The target is a (2Fe-2S)-binding protein from a Myxococcales bacterium.

Target sequence: MKVVGRVKWMPDGAEQPAKEELSLLVHAMIEDRDHMQACGGQADCGTCRVQVLEGIENLTPYTVDERELREEFTDYFEPNERLACQCRPTGDVTIAAPNPPPPDLRFV

Starting nanobody, numbered sequentially along the chain: QVQLQESGGGLVQAGGSLRLSCAASGSTFIFDIMGWYRQAPGKQRELVAHSELTGRRVYADSVKGRFTISRDNAKNTVYLQMNSLKPEDTAVYYCNAVRYFRGGGVDAYWGQGTQVTVSS

Folding the sequences together gives this model.
């Protein structure tokens, strides 16, 4: 798989190769970080949402699914947030899990 | 409760073949991703291959052309056909399954792992 930069995870500063073919979610699972969907202790409130602290221009554009979700729930997304399952890196990025966990949009 | 059970690991000579299977039980839904990761002693975990519900498949460069991922959604099962095995393929192979929820939610599940050992 083509390496296009590095993914840096905050707050611990761990880095991994940014692989163009893999979503940010898969990068998280490689580093055993998939617990962000369970960080509230509830599987049905989980989200693949991440904060992009640096390098948001180095993520693939919104998919149709991500764009539609953002349009439906405009007030619940910050400009620096992406769905990790819906984007891949194209260069260096710095990512953090949301804190506090975002609300489950099924119930807003 | 969702459980993933791997099978098909073992000891094989270099150049040989193995087929790994991973069956999910306790689920009434089809996963969005099913795949295989591996970890050798002293090395970081790596993605070997995954199959998306859309039909997209992704392979690590080290296994392209030698390994084939497939899935049977009716059985909630993913397979990894491993041909032309090399000693560097020696690792514990972990099954992974991912389900997306509406609203951006994700659940991920992991199997216990199955040992694959390739001798020269």
């Amino acid at each position: 798989m083509k390496v296009v930069g590095r993914v840096k995870w905050m707050p611990d500063g761990a880095e991994q190769p940014a692989k163009e073919e893999l979503s940010l979610l898969v990068h998280a699972m490689i580093e055993d970080r998939d617990h962000m969907q369970a960080c509230g202790g509830q599987a049905d409130c989980g989200t693949c949402r991440v904060q992009v602290l640096e390098g948001i221009e180095n993520l693939t554009p919104y998919t149709v699914d991500e764009r539609e979700l953002r349009e439906e729930f405009t007030d619940y997304f910050e400009p620096n947030e992406r769905l990790a399952c819906q984007c891949r890196p194209t260069g260096d990025v710095t990512i953090a899990a949301p804190n506090p966990p975002p609300p489950d949009l099924r119930f807003v | 409760q969702v459980q993933l059970q791997e099978s098909g690991g073992g000891l094989v000579q270099a150049g040989g073949s193995l087929r790994l299977s991973c069956a999910a039980s306790g689920s009434t839904f089809i996963f969005d991703i099913m795949g295989w990761y591996r970890q050798a002693p002293g090395k970081q975990r790596e993605l070997v291959a995954h199959s998306e519900l859309t039909g997209r498949r992704v392979y690590a460069d080290s296994v392209k052309g030698r390994f084939t991922i497939s899935r049977d959604n009716a059985k909630n099962t993913v397979y990894l056909q491993m041909n032309s095995l090399k000693p560097e393929d020696t690792a514990v192979y972990y099954c992974n399954a991912v389900r997306y929820f509406r609203g951006g939610g994700v659940d991920a599940y992991w199997g216990q792992g199955t040992q694959v050992t390739v001798s020269s």

All structures and binding outcomes here are computed predictions, and none is a laboratory measurement.

## Step 1

What does A108I do in the binder's CDR3?

Result: It is expected to help, and becomes the running best. Alanine only grazes the target's M29, D34 and Q37, whereas isoleucine packs against M29. The larger hydrophobic side chain probably fills space beside this helix methionine.

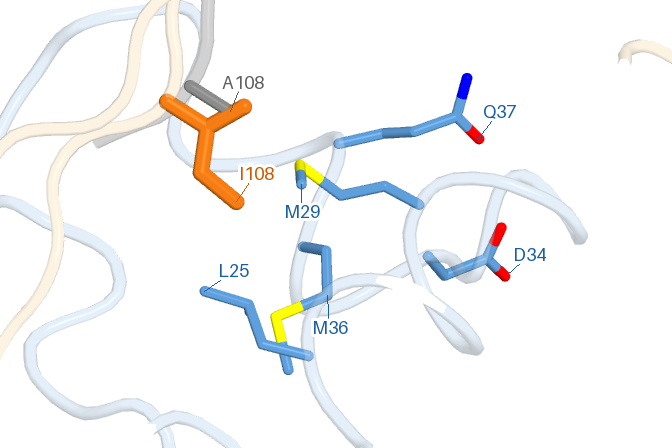
A108I near target M29 and M36, with the old side chain gray, the new one orange and target residues blue. Here and below, any dashes link polar atoms that lie close in one sampled model; some don't hold up in repeat predictions, and the text doesn't count them.

## Step 2

What about I30T + I33M in CDR1 + F101L in CDR3?

Result: The design ranks higher, and all three substitutions carry forward. M33 reaches target V26, which I33 did not contact steadily. L101 gives up most of phenylalanine's packing against target R106, and position 30 has no stable contact either way. The new hydrophobic contact may explain the gain, but it is not tested alone.

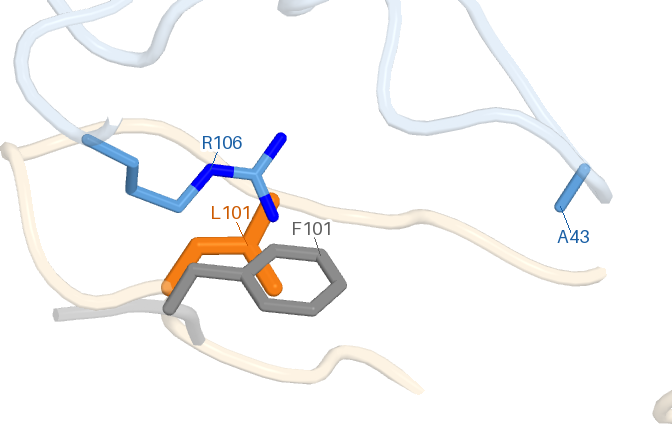
F101L with target A43 and R106.

## Step 3

Does R57A in CDR2 matter?

Result: The rank is essentially unchanged, so the running best stands. Neither side chain holds a contact with the target, which suggests this positive charge contributes little.

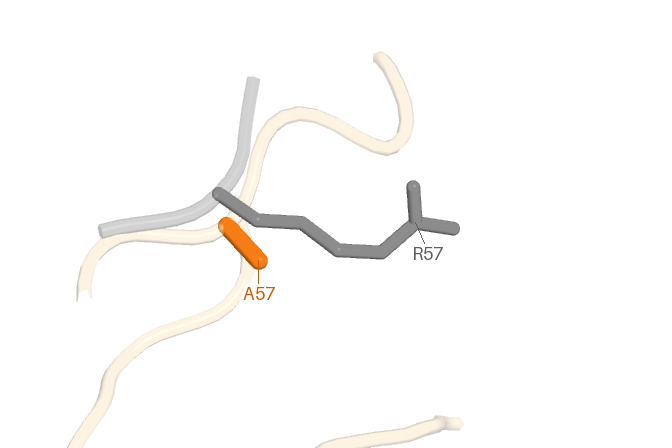
R57A, with no target residue near enough to show.

## Step 4

How does M33V + N96Q + V106K fare?

Result: It ranks far lower and is dropped. The binder shifts pose, and M33's packing on target V26, N96's on M29 and V106's on C48 and C85 all disappear. A charged lysine may suit the cysteine patch poorly, though any of the three substitutions could be responsible.

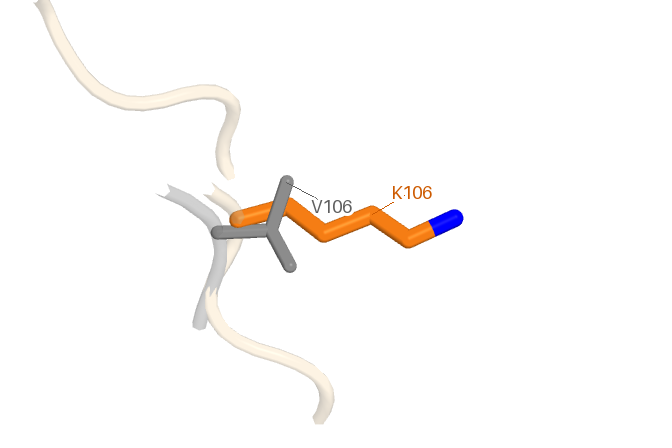
V106K in an overlay, with no target residue close by.

## Step 5

What happens with T28D + D32N in CDR1 + R99H in CDR3?

Result: Together they are expected to help, giving a new running best. None of these binder positions touches the target steadily before or after, and a backbone hydrogen bond between binder G104 and target C48 is lost. The contacts do not explain the gain.

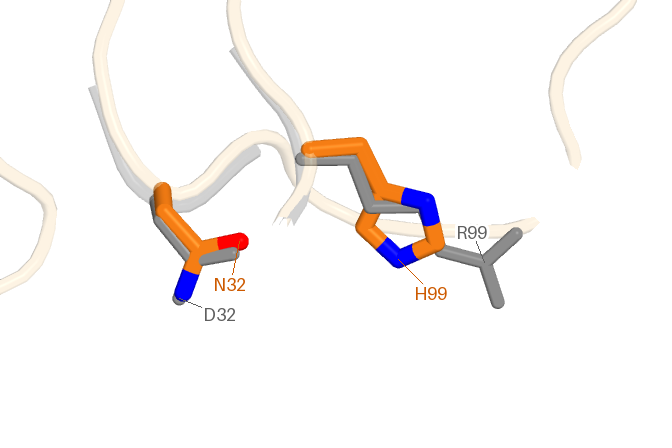
R99H and D32N, with no target residue in range.

## Step 6

How does Y59F in CDR2 + L101I + G104A in CDR3 compare?

Result: It ranks about level and is not kept. I101 and A104 both pack against target R106, where their predecessors made only glancing contacts with the target, while position 59 still just brushes M1. Binder R102 gains packing on target L69 and a salt bridge to E72, and G103 gains a backbone hydrogen bond to L105. Extra contacts around this loop bring no net predicted benefit.

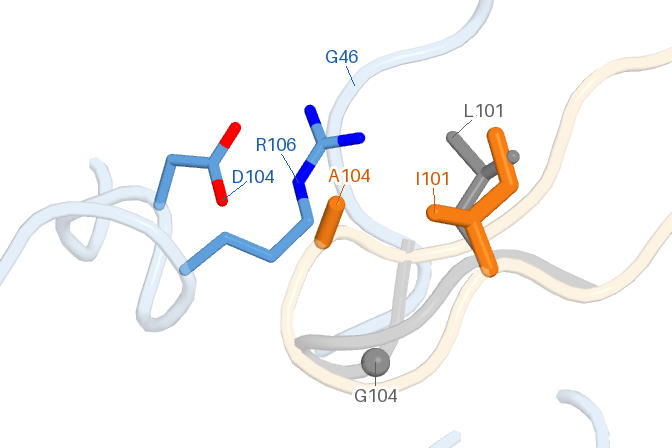
G104A and L101I overlaid near target G46, D104 and R106.

## Step 7

What is the effect of I108P?

Result: It is expected to hurt greatly, and I108 stays. Isoleucine packs against target M29 and M36, but with proline no reliable binding pose emerges. Proline offers less hydrophobic reach, restricts the backbone and lacks an amide hydrogen, so it may disturb both the packing and the shape of CDR3.

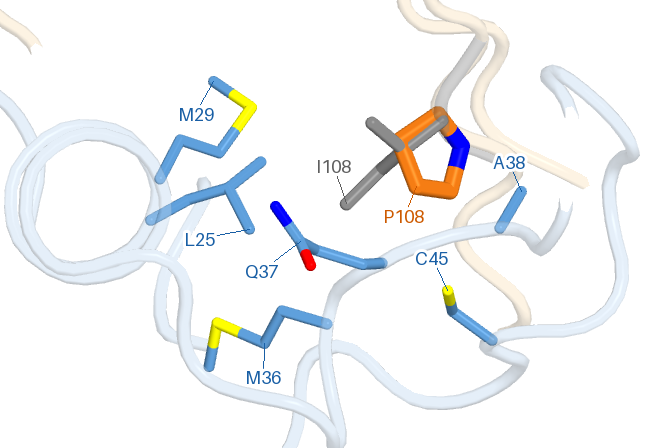
I108P overlaid near target L25, M29 and M36.

## Step 8

What does Y100G do in CDR3?

Result: This substitution ranks far lower and is discarded. The tyrosine rests against target C85, while glycine makes no lasting contact. Because the change is made alone, it shows that the position matters, probably through packing and perhaps by steadying the loop.

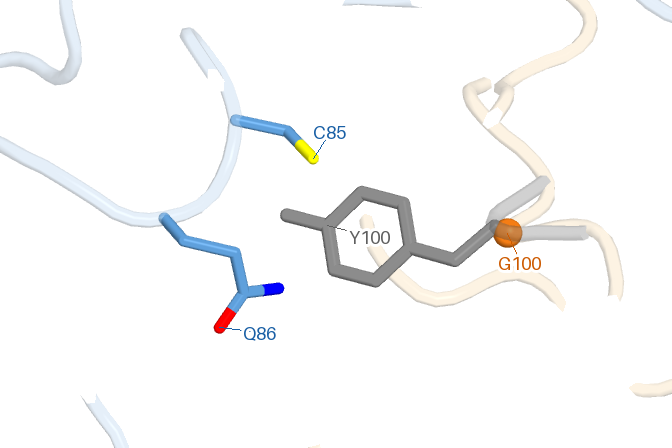
Y100G with target C85 and Q86.

## Step 9

What comes of M33R + L101G + V106I?

Result: A large drop in rank leaves the running best in place. No dependable pose is found. Before the change, M33 packs on target V26, L101 skims R106, and V106 sits against L25, C48 and C85 with a backbone hydrogen bond to G46. Charge beside a valine, a looser loop or crowding at position 106 could each contribute.

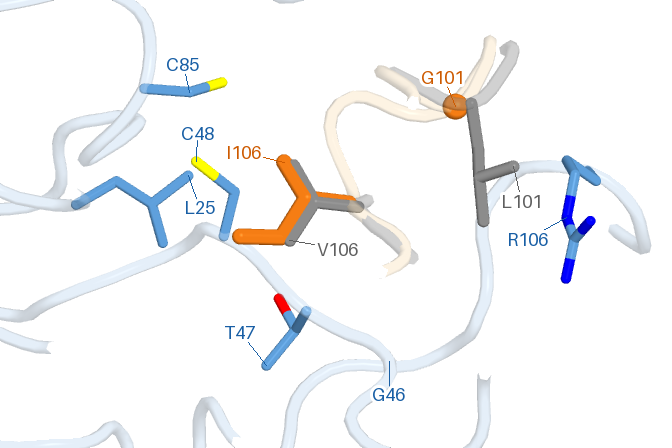
V106I and L101G overlaid near target L25, C48, C85 and R106.

## Step 10

How about V58H + R102K + G105Y?

Result: The combination is expected to hurt badly and is set aside. Its placement on the target is uncertain. In the running best, V58 packs against target M1, R102 against R106, and G105 lies lightly along G46, T47 and C48. A tyrosine may not fit where glycine passes so close, although its effect is not isolated.

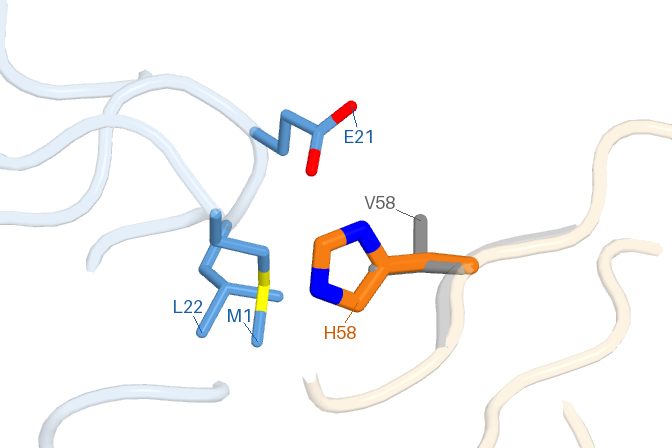
V58H overlaid near target M1, E21 and L22.

## Step 11

Where does M33Y + N96W + D107W rank?

Result: It ranks far lower, so it goes no further. The model cannot settle on a complex. M33 and N96 had packed against target V26 and M29, while D107 had no steady partner. Large rings may overcrowd the face that meets this helix.

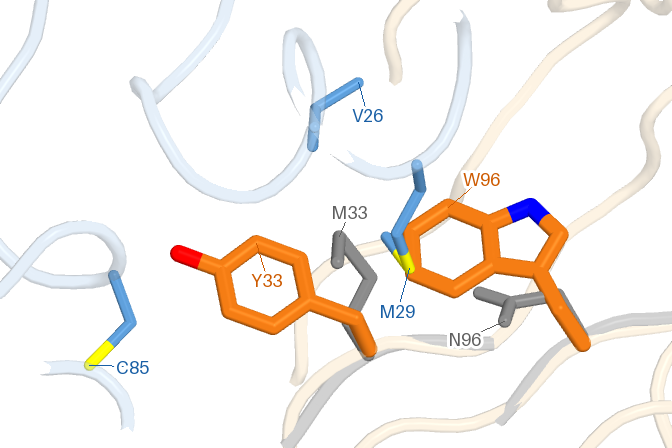
M33Y and N96W overlaid near target V26, M29 and C85.

## Step 12

What follows from V58K + Y100Q + G104Y?

Result: These are expected to hurt severely and are not retained. The binder docks differently. Position 58 moves from target M1 to E31, and position 100 leaves C85 to pack on L22 and S23, hydrogen bonding to the latter. Y104 meets T63, whereas glycine had brushed C48, L69 and L83. The new contacts apparently cannot replace the original arrangement.

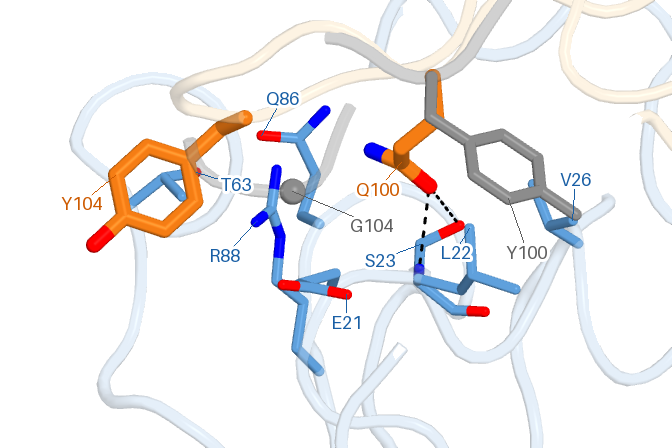
Y100Q and G104Y overlaid near target L22, S23 and T63.

## Step 13

What does G103F + I108F + Y109N do to CDR3?

Result: The design ranks much lower and is left behind. It has no trustworthy pose. The substitutions replace I108 against target M29 and M36, Y109 against Q42 and A43, and a glycine that grazes L69, L105 and R106. Either phenylalanine may be too bulky for its site.

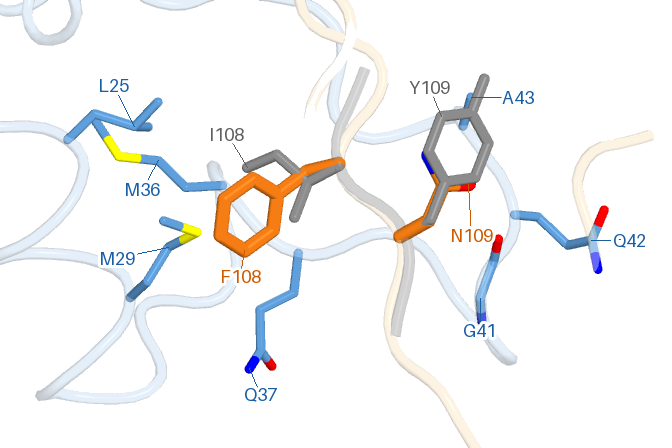
I108F and Y109N overlaid near target M29, M36, Q42 and A43.

## Step 14

How does M33L + R102E + Y109T perform?

Result: It is expected to make little difference, and the running best remains. L33 only brushes target V26 and M29, E102 keeps just a light touch on R106, and T109 loses the tyrosine's packing on Q42 and A43. Tolerance of these losses and a charge reversal suggests the original contacts are secondary, unless the effects offset one another.

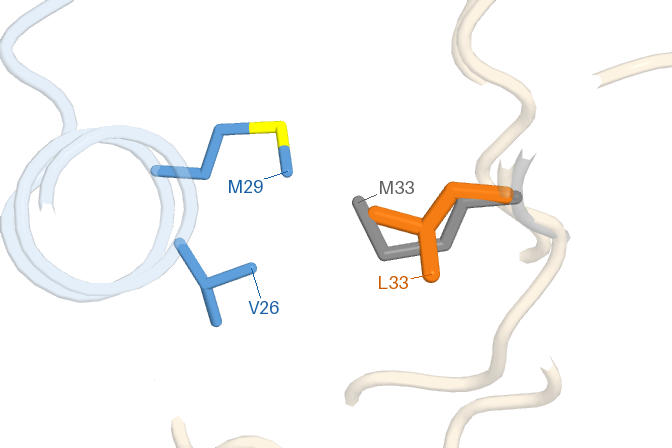
M33L with target V26 and M29.

## Step 15

What happens with R102Q + D107E + I108D?

Result: It falls far lower in rank and is not adopted. No convincing complex forms in the model. R102's contact with target R106 seemed dispensable in step 14, and D107 has no stable contact. Suspicion therefore falls on D108, which brings a negative charge to the site where isoleucine packs against target M29 and M36.

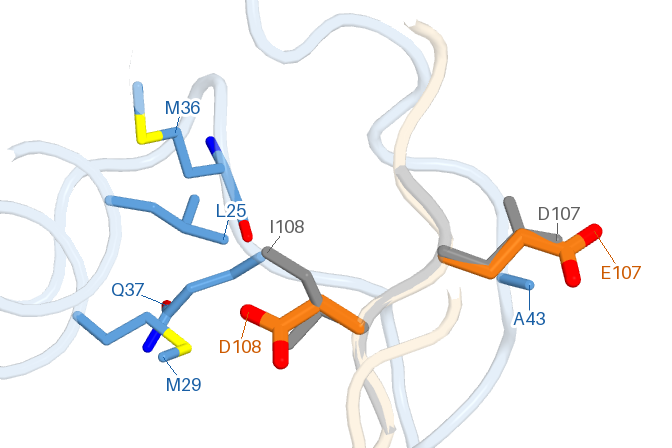
I108D and D107E overlaid near target M29, M36 and Q37.

## Step 16

What is the outcome of V58L + V106Y + I108S?

Result: The set is expected to hurt heavily, and the running best holds. The pose is unresolved. V58 had packed on target M1, V106 on L25, C48 and C85, and I108 on M29 and M36. Tyrosine may overfill the valine's site, while small, polar serine may leave the methionines uncovered.

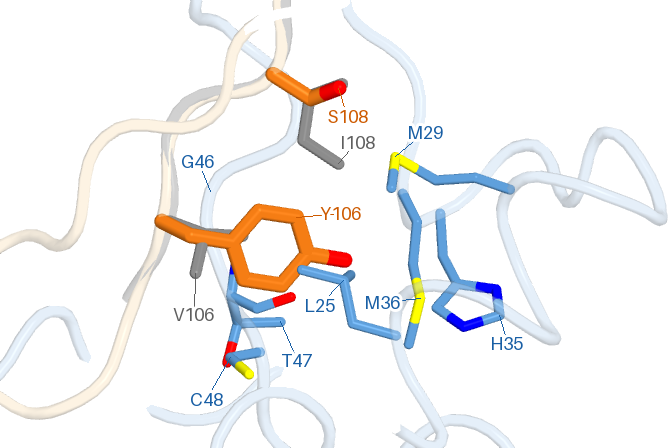
V106Y and I108S overlaid near target L25, M29, M36 and C48.

## Step 17

How does Y100W + V106Q + D107V compare?

Result: It ranks far lower and is not carried forward. The binder adopts another pose, with W100 on target E21 and L22 instead of C85. Q106 trades valine's contacts for packing on L22 and S23 and hydrogen bonds to E21, S23 and C85, while the previously unengaged position 107 meets Q42. These polar bonds seem a poor exchange for the original hydrophobic fit.

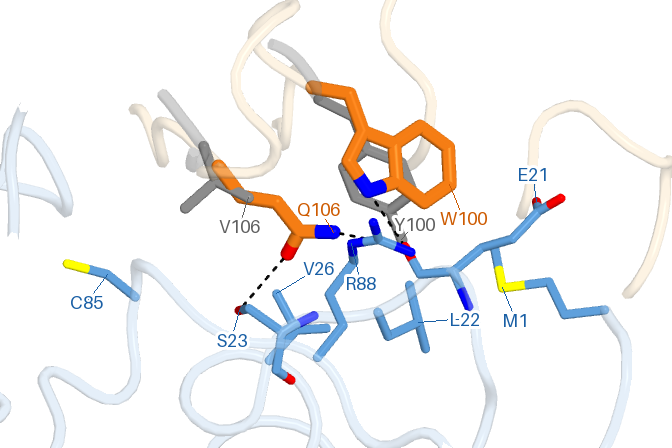
V106Q and Y100W overlaid near target E21, L22, S23 and C85.

## What does this target want from a binder?

The best design is that of step 5, carrying T28D + I30T + D32N + I33M + R99H + F101L + A108I. It ranks far higher than the start and has a confidently predicted interface.

Final sequence: QVQLQESGGGLVQAGGSLRLSCAASGSDFTFNMMGWYRQAPGKQRELVAHSELTGRRVYADSVKGRFTISRDNAKNTVYLQMNSLKPEDTAVYYCNAVHYLRGGGVDIYWGQGTQVTVSS

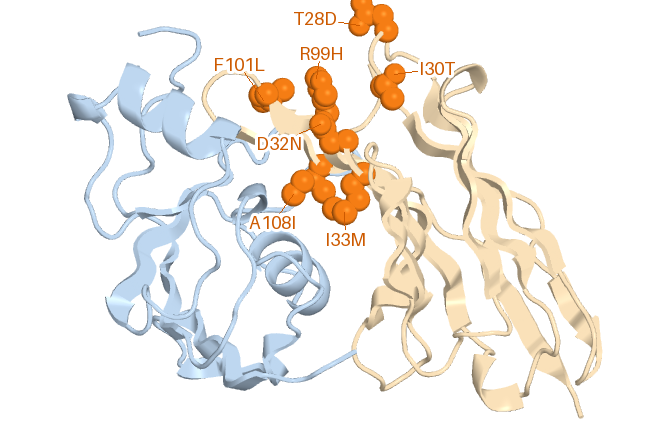
The final complex, with the target pale blue, the binder pale orange and side chains that differ from the start as orange spheres.

The predictions favor hydrophobic cover for the target helix bearing M29. Binder Y37, N96, V98, I108 and W110 gather around that methionine, while L47 meets target L22 and I30, and M33 meets V26. The clearest preferences, from single substitutions, are isoleucine over alanine or proline at binder position 108, and tyrosine over glycine at position 100, against target C85.

A compact hydrophobic side chain also appears favored at binder position 106, where valine meets target L25, C48 and C85, and at 58, where valine meets M1. Every replacement of either ranks far lower, though always alongside other substitutions.

Polar contacts complete the modelled interface: binder R45 forms a salt bridge with target D32, Q44 hydrogen bonds to E31, and R56 and D61 bond to the backbones of E21 and M1. Their importance is untested. Binder positions 57, 59, 101, 102 and 109 tolerate at least some change.

The predictions favor avoiding proline at 108 and glycine at 100. More tentatively, they argue against charged, polar or bulky replacements at 106 and 108, and against large rings in place of the CDR3 glycines.